The site on this CHC2 zinc finger domain-containing protein, from an uncultured Draconibacterium, posed a problem of mixed chemistry. Its strands and loops set aromatic rings, leucines and glycines among charges of both signs, so a binder had to cover nonpolar surface while accommodating the polar groups beside it.

Target sequence: MNISEAKQIPIESYLSRIGINPDRRDNQKHWLWYCSPIRGEKTPSFKVDQRLNLWYDHGAGTGGSILDLVIAMNDTDITGAVKILSGENISRR

The starting design was a 114-residue nanobody: QVQLVETGGGLVQPGGSLRLSCTASGFTGDIFYMTWYRQAPGKQRELVAVIFPNGRSINYTDSVRGRFTISRDNTKNMVYLQMNSLKPEDTAVYYCNVDSDDSWGQGTQVTVSS

Predicted complex (target, then binder):
């Protein structure tokens, strides 16, 4: 899997795969709201735009693509993020 | 209802520069991200760049990476696209958008020709 293919993986699909589900949806705007998967919080301030496949964490003041999210959540680099998205186990080889 | 007004397009030679501007009005609540798209004749509208409220940006089209810079002025609800080292393939109508809204402006024409 290359970077371009990895970027097309929906953020919701990745988060669902690891047991993280949205707190609410705006079906008209195709937005999802989560409690942040990159920091502890109880009030949802993490937004996913499904049309652009982008996220923004209002509490952390940062956002990005699926790759940026996987990097932040797993403390890894771009190569590791692509492997995680492809289902490979990068840290245990 | 969101209203978007794009300006700053024009005719420019290859290697030249342009700065596009967009004013957003009519929205309710905060604008999260602002975007630039472009549409060449006979092509689908494509995402060029996104900018988040904190000023972080993402360039989506590989051919513009390093040449185009998106920026925003949150106090005026404006978004800009600085276009350097322009190429004929950058010829398109450029549109801004906010928060993936379904409303679109008329766009601004950019023509890169020798």
């Amino acid at each position: 899997m290359n970077i371009s293919e990895a970027k097309q993986i929906p953020i919701e699909s990745y988060l669902s795969r690891i047991g993280i589900n949205p707190d609410r949806r705006d079906n008209q705007k195709h937005w999802l709201w989560y409690c942040s998967p990159i920091r502890g919080e109880k009030t949802p301030s993490f937004k996913v735009d499904q049309r652009l496949n982008l996220w923004y964490d209002h509490g952390a003041g940062t956002g990005g693509s699926i790759l940026d999210l996987v990097i932040a959540m797993n403390d890894t680099d771009i190569t590791g993020a692509v492997k995680i998205l492809s289902g490979e186990n990068i840290s245990r080889r | 209802q969101v209203q978007l007004v794009e300006t700053g397009g024009g005719l420019v030679q290859p290697g030249g520069s342009l700065r596009l501007s967009c004013t957003a009005s009519g929205f309710t609540g905060d604008i999260f991200y602002m975007t630039w798209y472009r549409q060449a004749p006979g092509k689908q509208r494509e995402l060029v760049a996104v900018i988040f409220p904190n000023g972080r940006s993402i360039n989506y089209t590989d051919s513009v990476r390093g040449r185009f810079t998106i920026s925003r002025d949150n106090t005026k609800n404006m978004v800009y696209l600085q276009m350097n080292s322009l190429k004929p393939e950058d010829t398109a109508v450029y549109y801004c958008n906010v928060d993936s809204d379904d409303s679109w402006g008329q766009g601004t024409q950019v023509t890169v020709s020798s």

Residues are numbered sequentially along each chain, not by an antibody scheme. All structures and binding outcomes here were computed, and none was measured. Substitutions always refer to the binder, and the starting design served as the initial lead.

## Step 1: CDR3 positions 100 and 102

Ser100Asp + Asp102Leu was predicted to bind about as well as the current lead, and was not kept. Ser100 had hydrogen-bonded to target Asp49 and, through its backbone, to Arg51. Asp100 formed a salt bridge with Arg51 but sat near the like charge of Asp49. Leu102 gave up the original Arg51 bridge and only grazed target Gln28. Gains and losses may have cancelled.

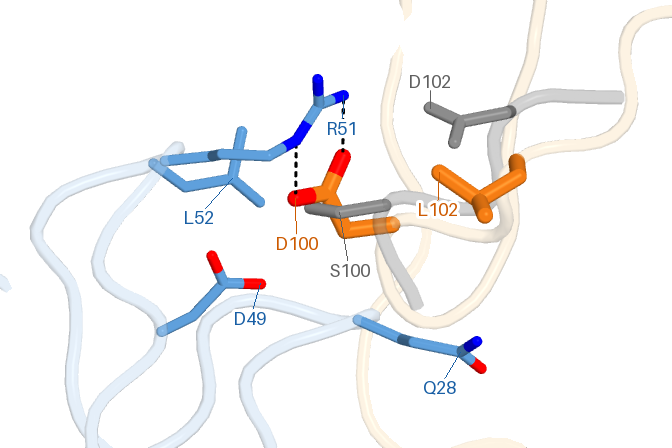
Ser100Asp + Asp102Leu near target Gln28, Asp49, Arg51 and Leu52, with old side chains gray, new ones orange and target residues blue. Only one of the repeated predictions is pictured each time, with dashes for its possible hydrogen bonds; the text counts only contacts that most of the models share.

## Step 2: CDR1 position 35

For Thr35Phe, predicted affinity fell far below that of the current lead. Threonine had just brushed target Leu52, and the variant gave no reliable complex. The ring may have been too bulky, though that slight contact explained little.

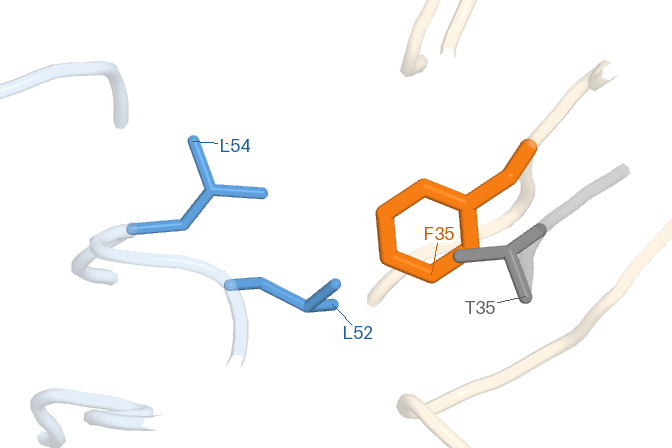
Thr35Phe with target Leu52 and Leu54.

## Step 3: CDR3 position 100

Introducing Ser100Lys lowered predicted binding. Serine's hydrogen bonds had reached target Asp49 and Arg51, whereas the lysine variant could not be placed confidently. A long, positive side chain plausibly suited Arg51 less than serine or aspartate had.

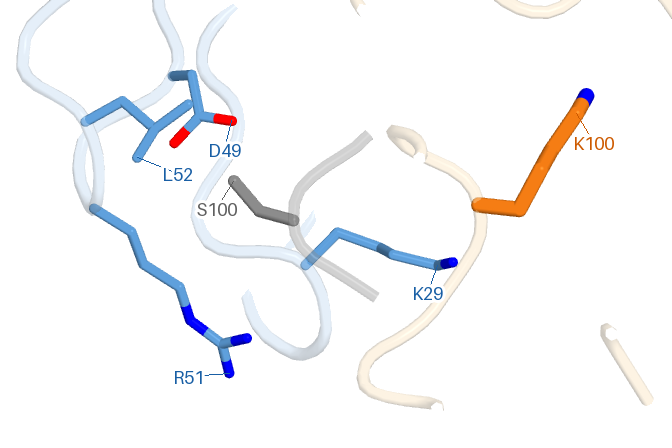
Ser100Lys laid onto the earlier design's pose, with target Lys29, Asp49, Arg51 and Leu52.

## Step 4: CDR1 position 32

By the model's reckoning, Phe32Trp bound about as well as the current lead, which stayed unchanged. Phenylalanine had rested against target Lys47 and His58, and tryptophan also reached Trp31 and Tyr56. The extra nonpolar contact brought no evident benefit.

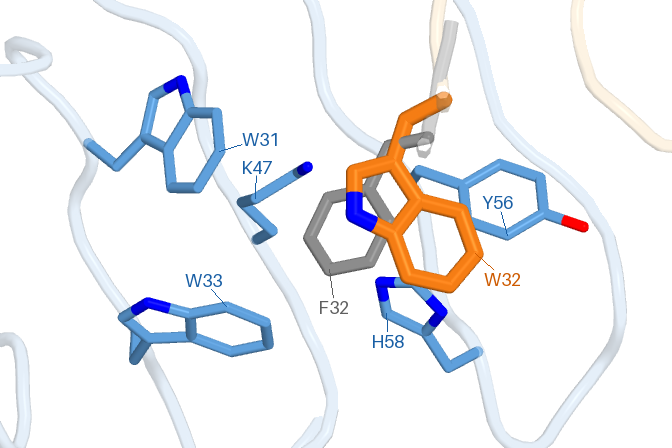
Phe32Trp among target Trp31, Lys47, Tyr56 and His58.

## Step 5: CDR3 position 99

With Asp99Val, the binder was expected to engage the target less readily. Aspartate had only skimmed target Trp31 and Asp49, yet valine left the pose uncertain. Those contacts did not account for the decline; charge or loop shape may have mattered.

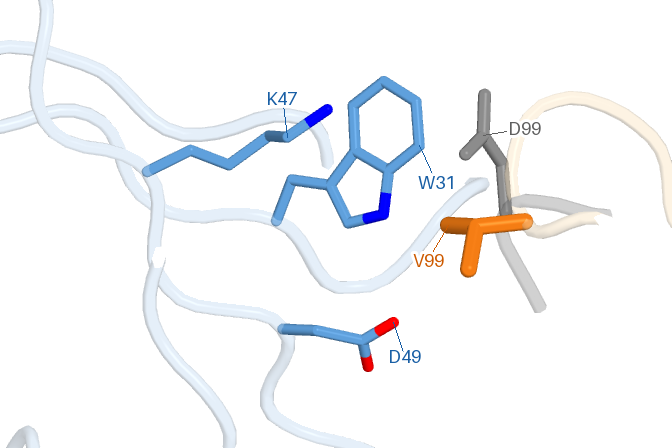
Asp99Val near target Trp31, Lys47 and Asp49.

## Step 6: CDR1 position 33

The calculation placed Tyr33Pro below the current lead. Tyrosine had hydrogen-bonded to target Asp49 and packed against it and Leu52. No dependable pose emerged with proline, which lacks an amide hydrogen and may have distorted the backbone.

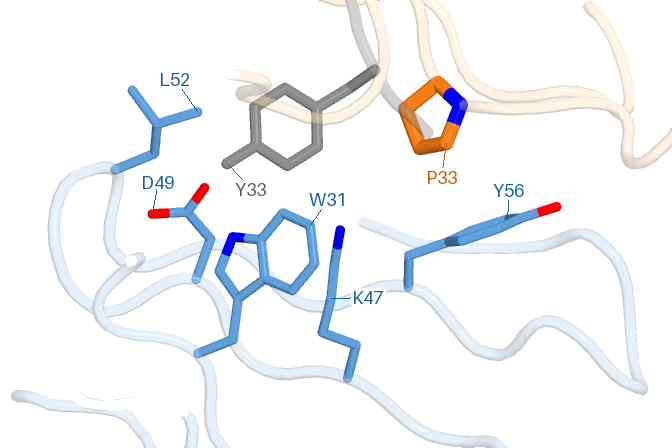
Tyr33Pro near target Trp31, Lys47, Asp49 and Leu52.

## Step 7: positions 33 and 53

Tyr33Met + Pro53Trp brought a large decline in computed affinity. It replaced the tyrosine that contacted target Asp49 and Leu52, and the CDR2 proline lying against target Tyr56. The resulting complex was uncertain, and neither substitution could be blamed individually.

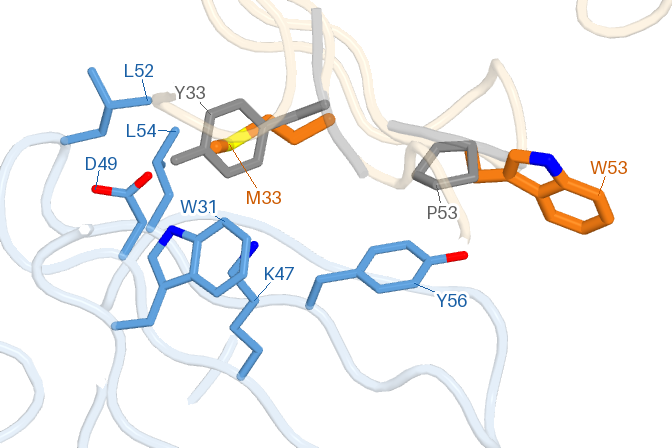
Tyr33Met + Pro53Trp with target Asp49, Leu52, Leu54 and Tyr56.

## Step 8: positions 33 and 101

Introducing Tyr33Ile + Asp101Glu raised predicted binding, and this variant became the current lead. Ile33 gave up the hydrogen bond to target Asp49 and packed against Leu52 and Leu54, a natural match for an aliphatic side chain. In CDR3, Glu101 kept aspartate's salt bridge to target Lys29. Binder Ser100 gained packing on Arg51, while binder Ile58 left Gly64. Credit belonged to the pair, since neither was tested alone.

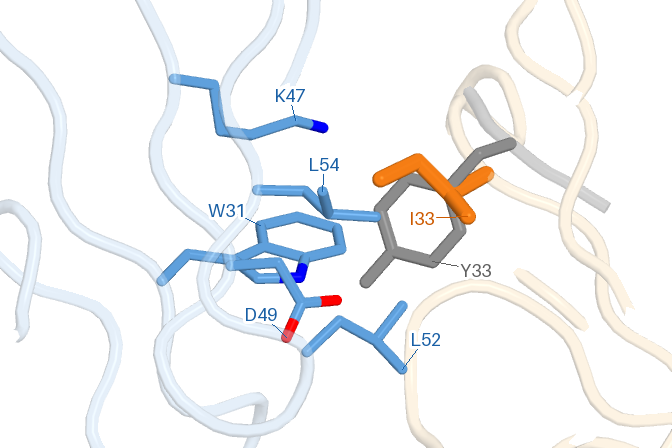
Tyr33Ile with target Trp31, Asp49, Leu52 and Leu54.

## Step 9: CDR2 position 53

In the model, Pro53Tyr was a stronger binder than the current lead, and was carried forward. Proline had touched only target Tyr56, while tyrosine spanned Tyr56 and His58. Binder Asp30 also gained a hydrogen bond to His58, and binder Asn54 settled against Gly61. A flat ring probably suited these aromatic neighbours.

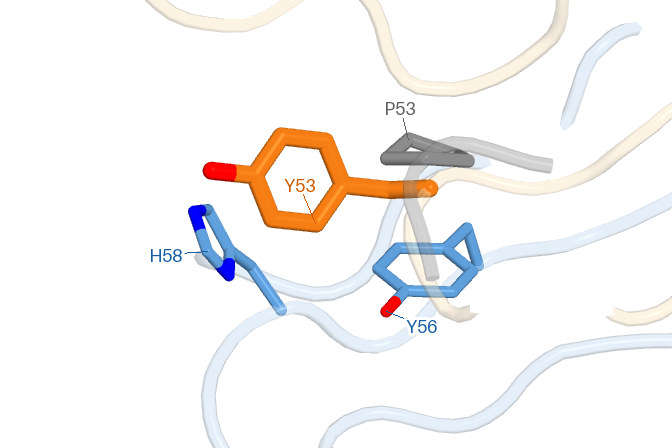
Pro53Tyr beside target Tyr56 and His58.

## Step 10: positions 33 and 50

Carrying Ile33Thr + Val50Thr, the binder was predicted to bind far less readily. In the current lead, Ile33 lay against target Trp31 and Leu54, and Val50 of CDR2 also met Leu54. The variant had no trustworthy pose. Hydroxyls were probably costly on this nonpolar patch, though their separate effects were unknown.

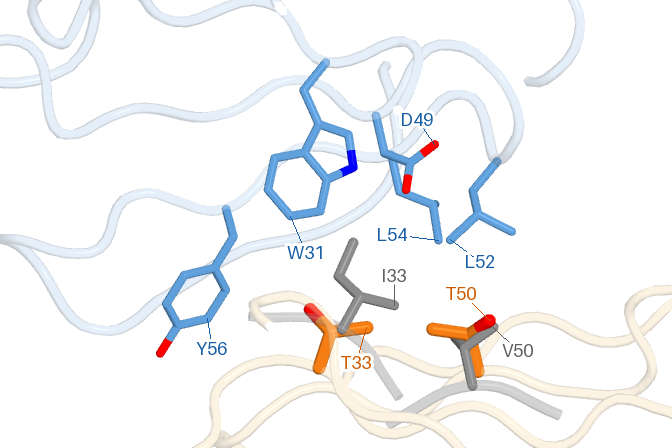
Ile33Thr + Val50Thr near target Trp31, Leu52 and Leu54.

## Step 11: CDR3 positions 99 and 100

Asp99Asn + Ser100Arg came out far below the current lead in predicted binding. Asp99 had packed against target Trp31 and made a backbone hydrogen bond to it, while Ser100 held Asp49 and Arg51. The variant could not be positioned reliably. Together, the substitutions made the loop more positive beside Arg51, suggesting repulsion, as in step 3.

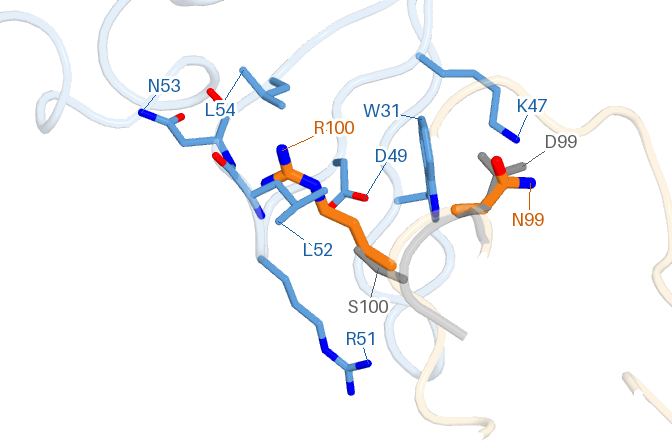
Asp99Asn + Ser100Arg laid onto the earlier design's pose, with target Trp31, Lys47, Asp49 and Arg51.

## Step 12: CDR2 position 52

Modelled affinity dropped sharply with Phe52Tyr. Phenylalanine had nestled against target Leu54, Tyr56, Gly63 and Gly64, and one added hydroxyl left no confident placement. Glycines allow close approach to the backbone, so the hydroxyl may have lacked room or a bonding partner.

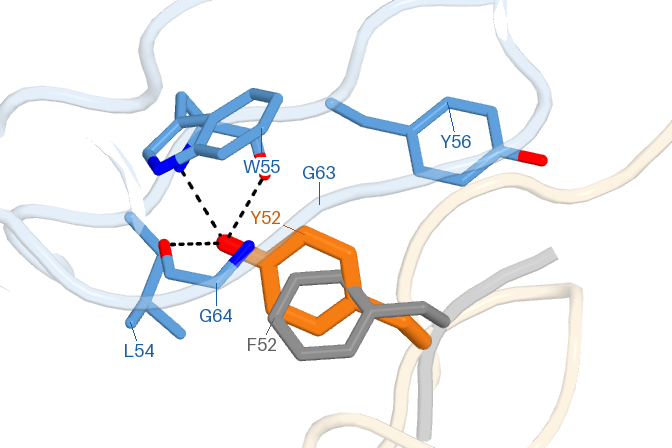
Phe52Tyr against target Leu54, Tyr56, Gly63 and Gly64.

## Step 13: CDR2 position 53

Introducing Tyr53Gln greatly lowered predicted binding. Glutamine scarcely reached target Tyr56 and His58, where tyrosine had packed. Binder Asp30 lost its hydrogen bond to His58, and binder Asn54 lost its backbone bond to Tyr56 and its packing on Gly61. New contacts from binder Thr35 and Ile58 did not compensate. The ring seemed to support its neighbours' interactions too.

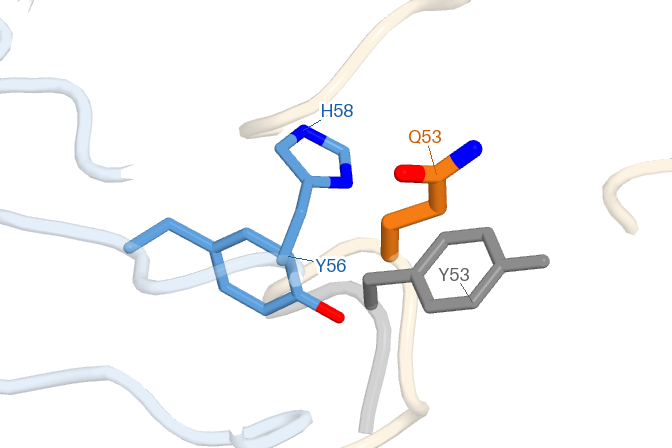
Tyr53Gln beside target Tyr56 and His58.

## Step 14: CDR1 position 32

The model judged Phe32Ser a stronger binder, making it the current lead. Phenylalanine had by then lain against target Trp31, Lys47, Tyr56 and His58. Serine hydrogen-bonded to Lys47 and His58 and still packed against Lys47 and Tyr56, although binder Asp30 lost its bond to His58. Given that tryptophan had added nothing, polar pairing appeared to matter more here than bulk.

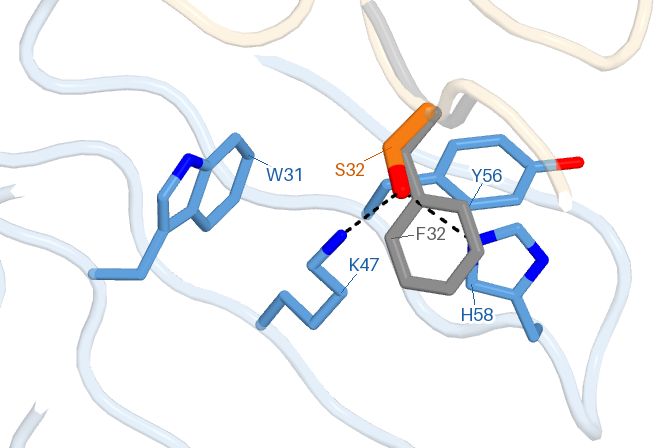
Phe32Ser among target Trp31, Lys47, Tyr56 and His58.

## Step 15: CDR2 position 52

With Phe52Leu, the binder was expected to bind much as before, and the current lead stayed. Leucine retained target Tyr56 and Gly63 but lost Leu54 and Gly64. Binder Ile58 picked up Gly64, and binder Ser32 traded packing on Tyr56 for Trp31. Beside the tyrosine result, this suggested that nonpolar character mattered more than aromaticity.

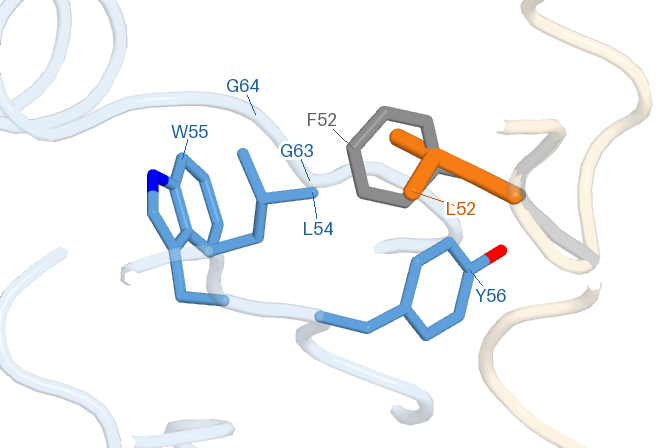
Phe52Leu against target Leu54, Tyr56, Gly63 and Gly64.

## Step 16: positions 32 and 53

The prediction put Ser32Ile + Tyr53Arg far below the current lead, with no credible pose. Isoleucine could not make serine's side-chain hydrogen bonds to target Lys47 and His58, and arginine replaced the ring that covered Tyr56 and His58. Either or both could have been responsible.

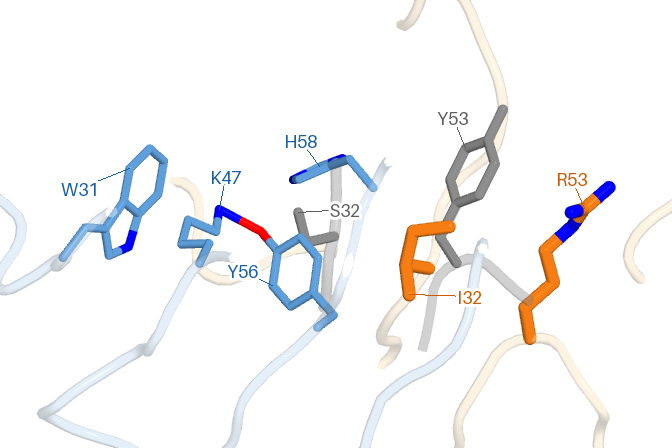
Ser32Ile + Tyr53Arg near target Lys47, Tyr56 and His58.

## The resulting design

The best design was the lead from step 14, carrying Phe32Ser + Tyr33Ile + Pro53Tyr + Asp101Glu. It was predicted to bind far better than the start, with a confidently modelled interface.

Final sequence: QVQLVETGGGLVQPGGSLRLSCTASGFTGDISIMTWYRQAPGKQRELVAVIFYNGRSINYTDSVRGRFTISRDNTKNMVYLQMNSLKPEDTAVYYCNVDSEDSWGQGTQVTVSS

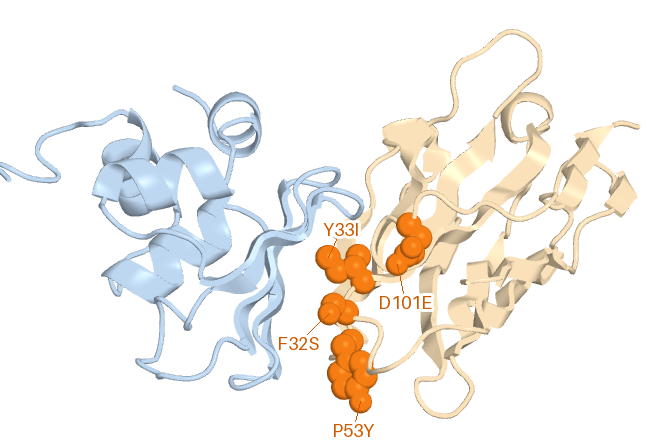
The whole final complex, with the target pale blue, the binder pale orange and side chains that differ from the start as orange spheres.

## What the predictions favored

The predictions favored nonpolar binder residues over the target's Leu54, Tyr56, Gly63 and Gly64: phenylalanine or leucine at 52, with Val50 and Ile58 alongside. Isoleucine at 33 was favored together with Glu101, though it was not among the final model's main contacts. Position 53 did best with tyrosine across target Tyr56 and His58, and position 32 with a small hydrogen-bonding serine between Lys47 and His58.

Polar pairings completed the modelled interface. In CDR3, Asp99, Glu101 and Asp102 formed salt bridges with target Lys47, Lys29 and Arg51 respectively, and Ser100 bonded to Asp49 and Arg51. In CDR2, Asn54 hydrogen-bonded to target Tyr56 and Gly61, and Arg56 paired with Asp68, although neither binder position was varied.

The predictions argued against phenylalanine at binder position 35, proline at 33, tyrosine at 52, glutamine at 53, valine at 99 and paired threonines at 33 and 50. They also disfavored added positive charge in CDR3, which faced the target's own lysines and arginine.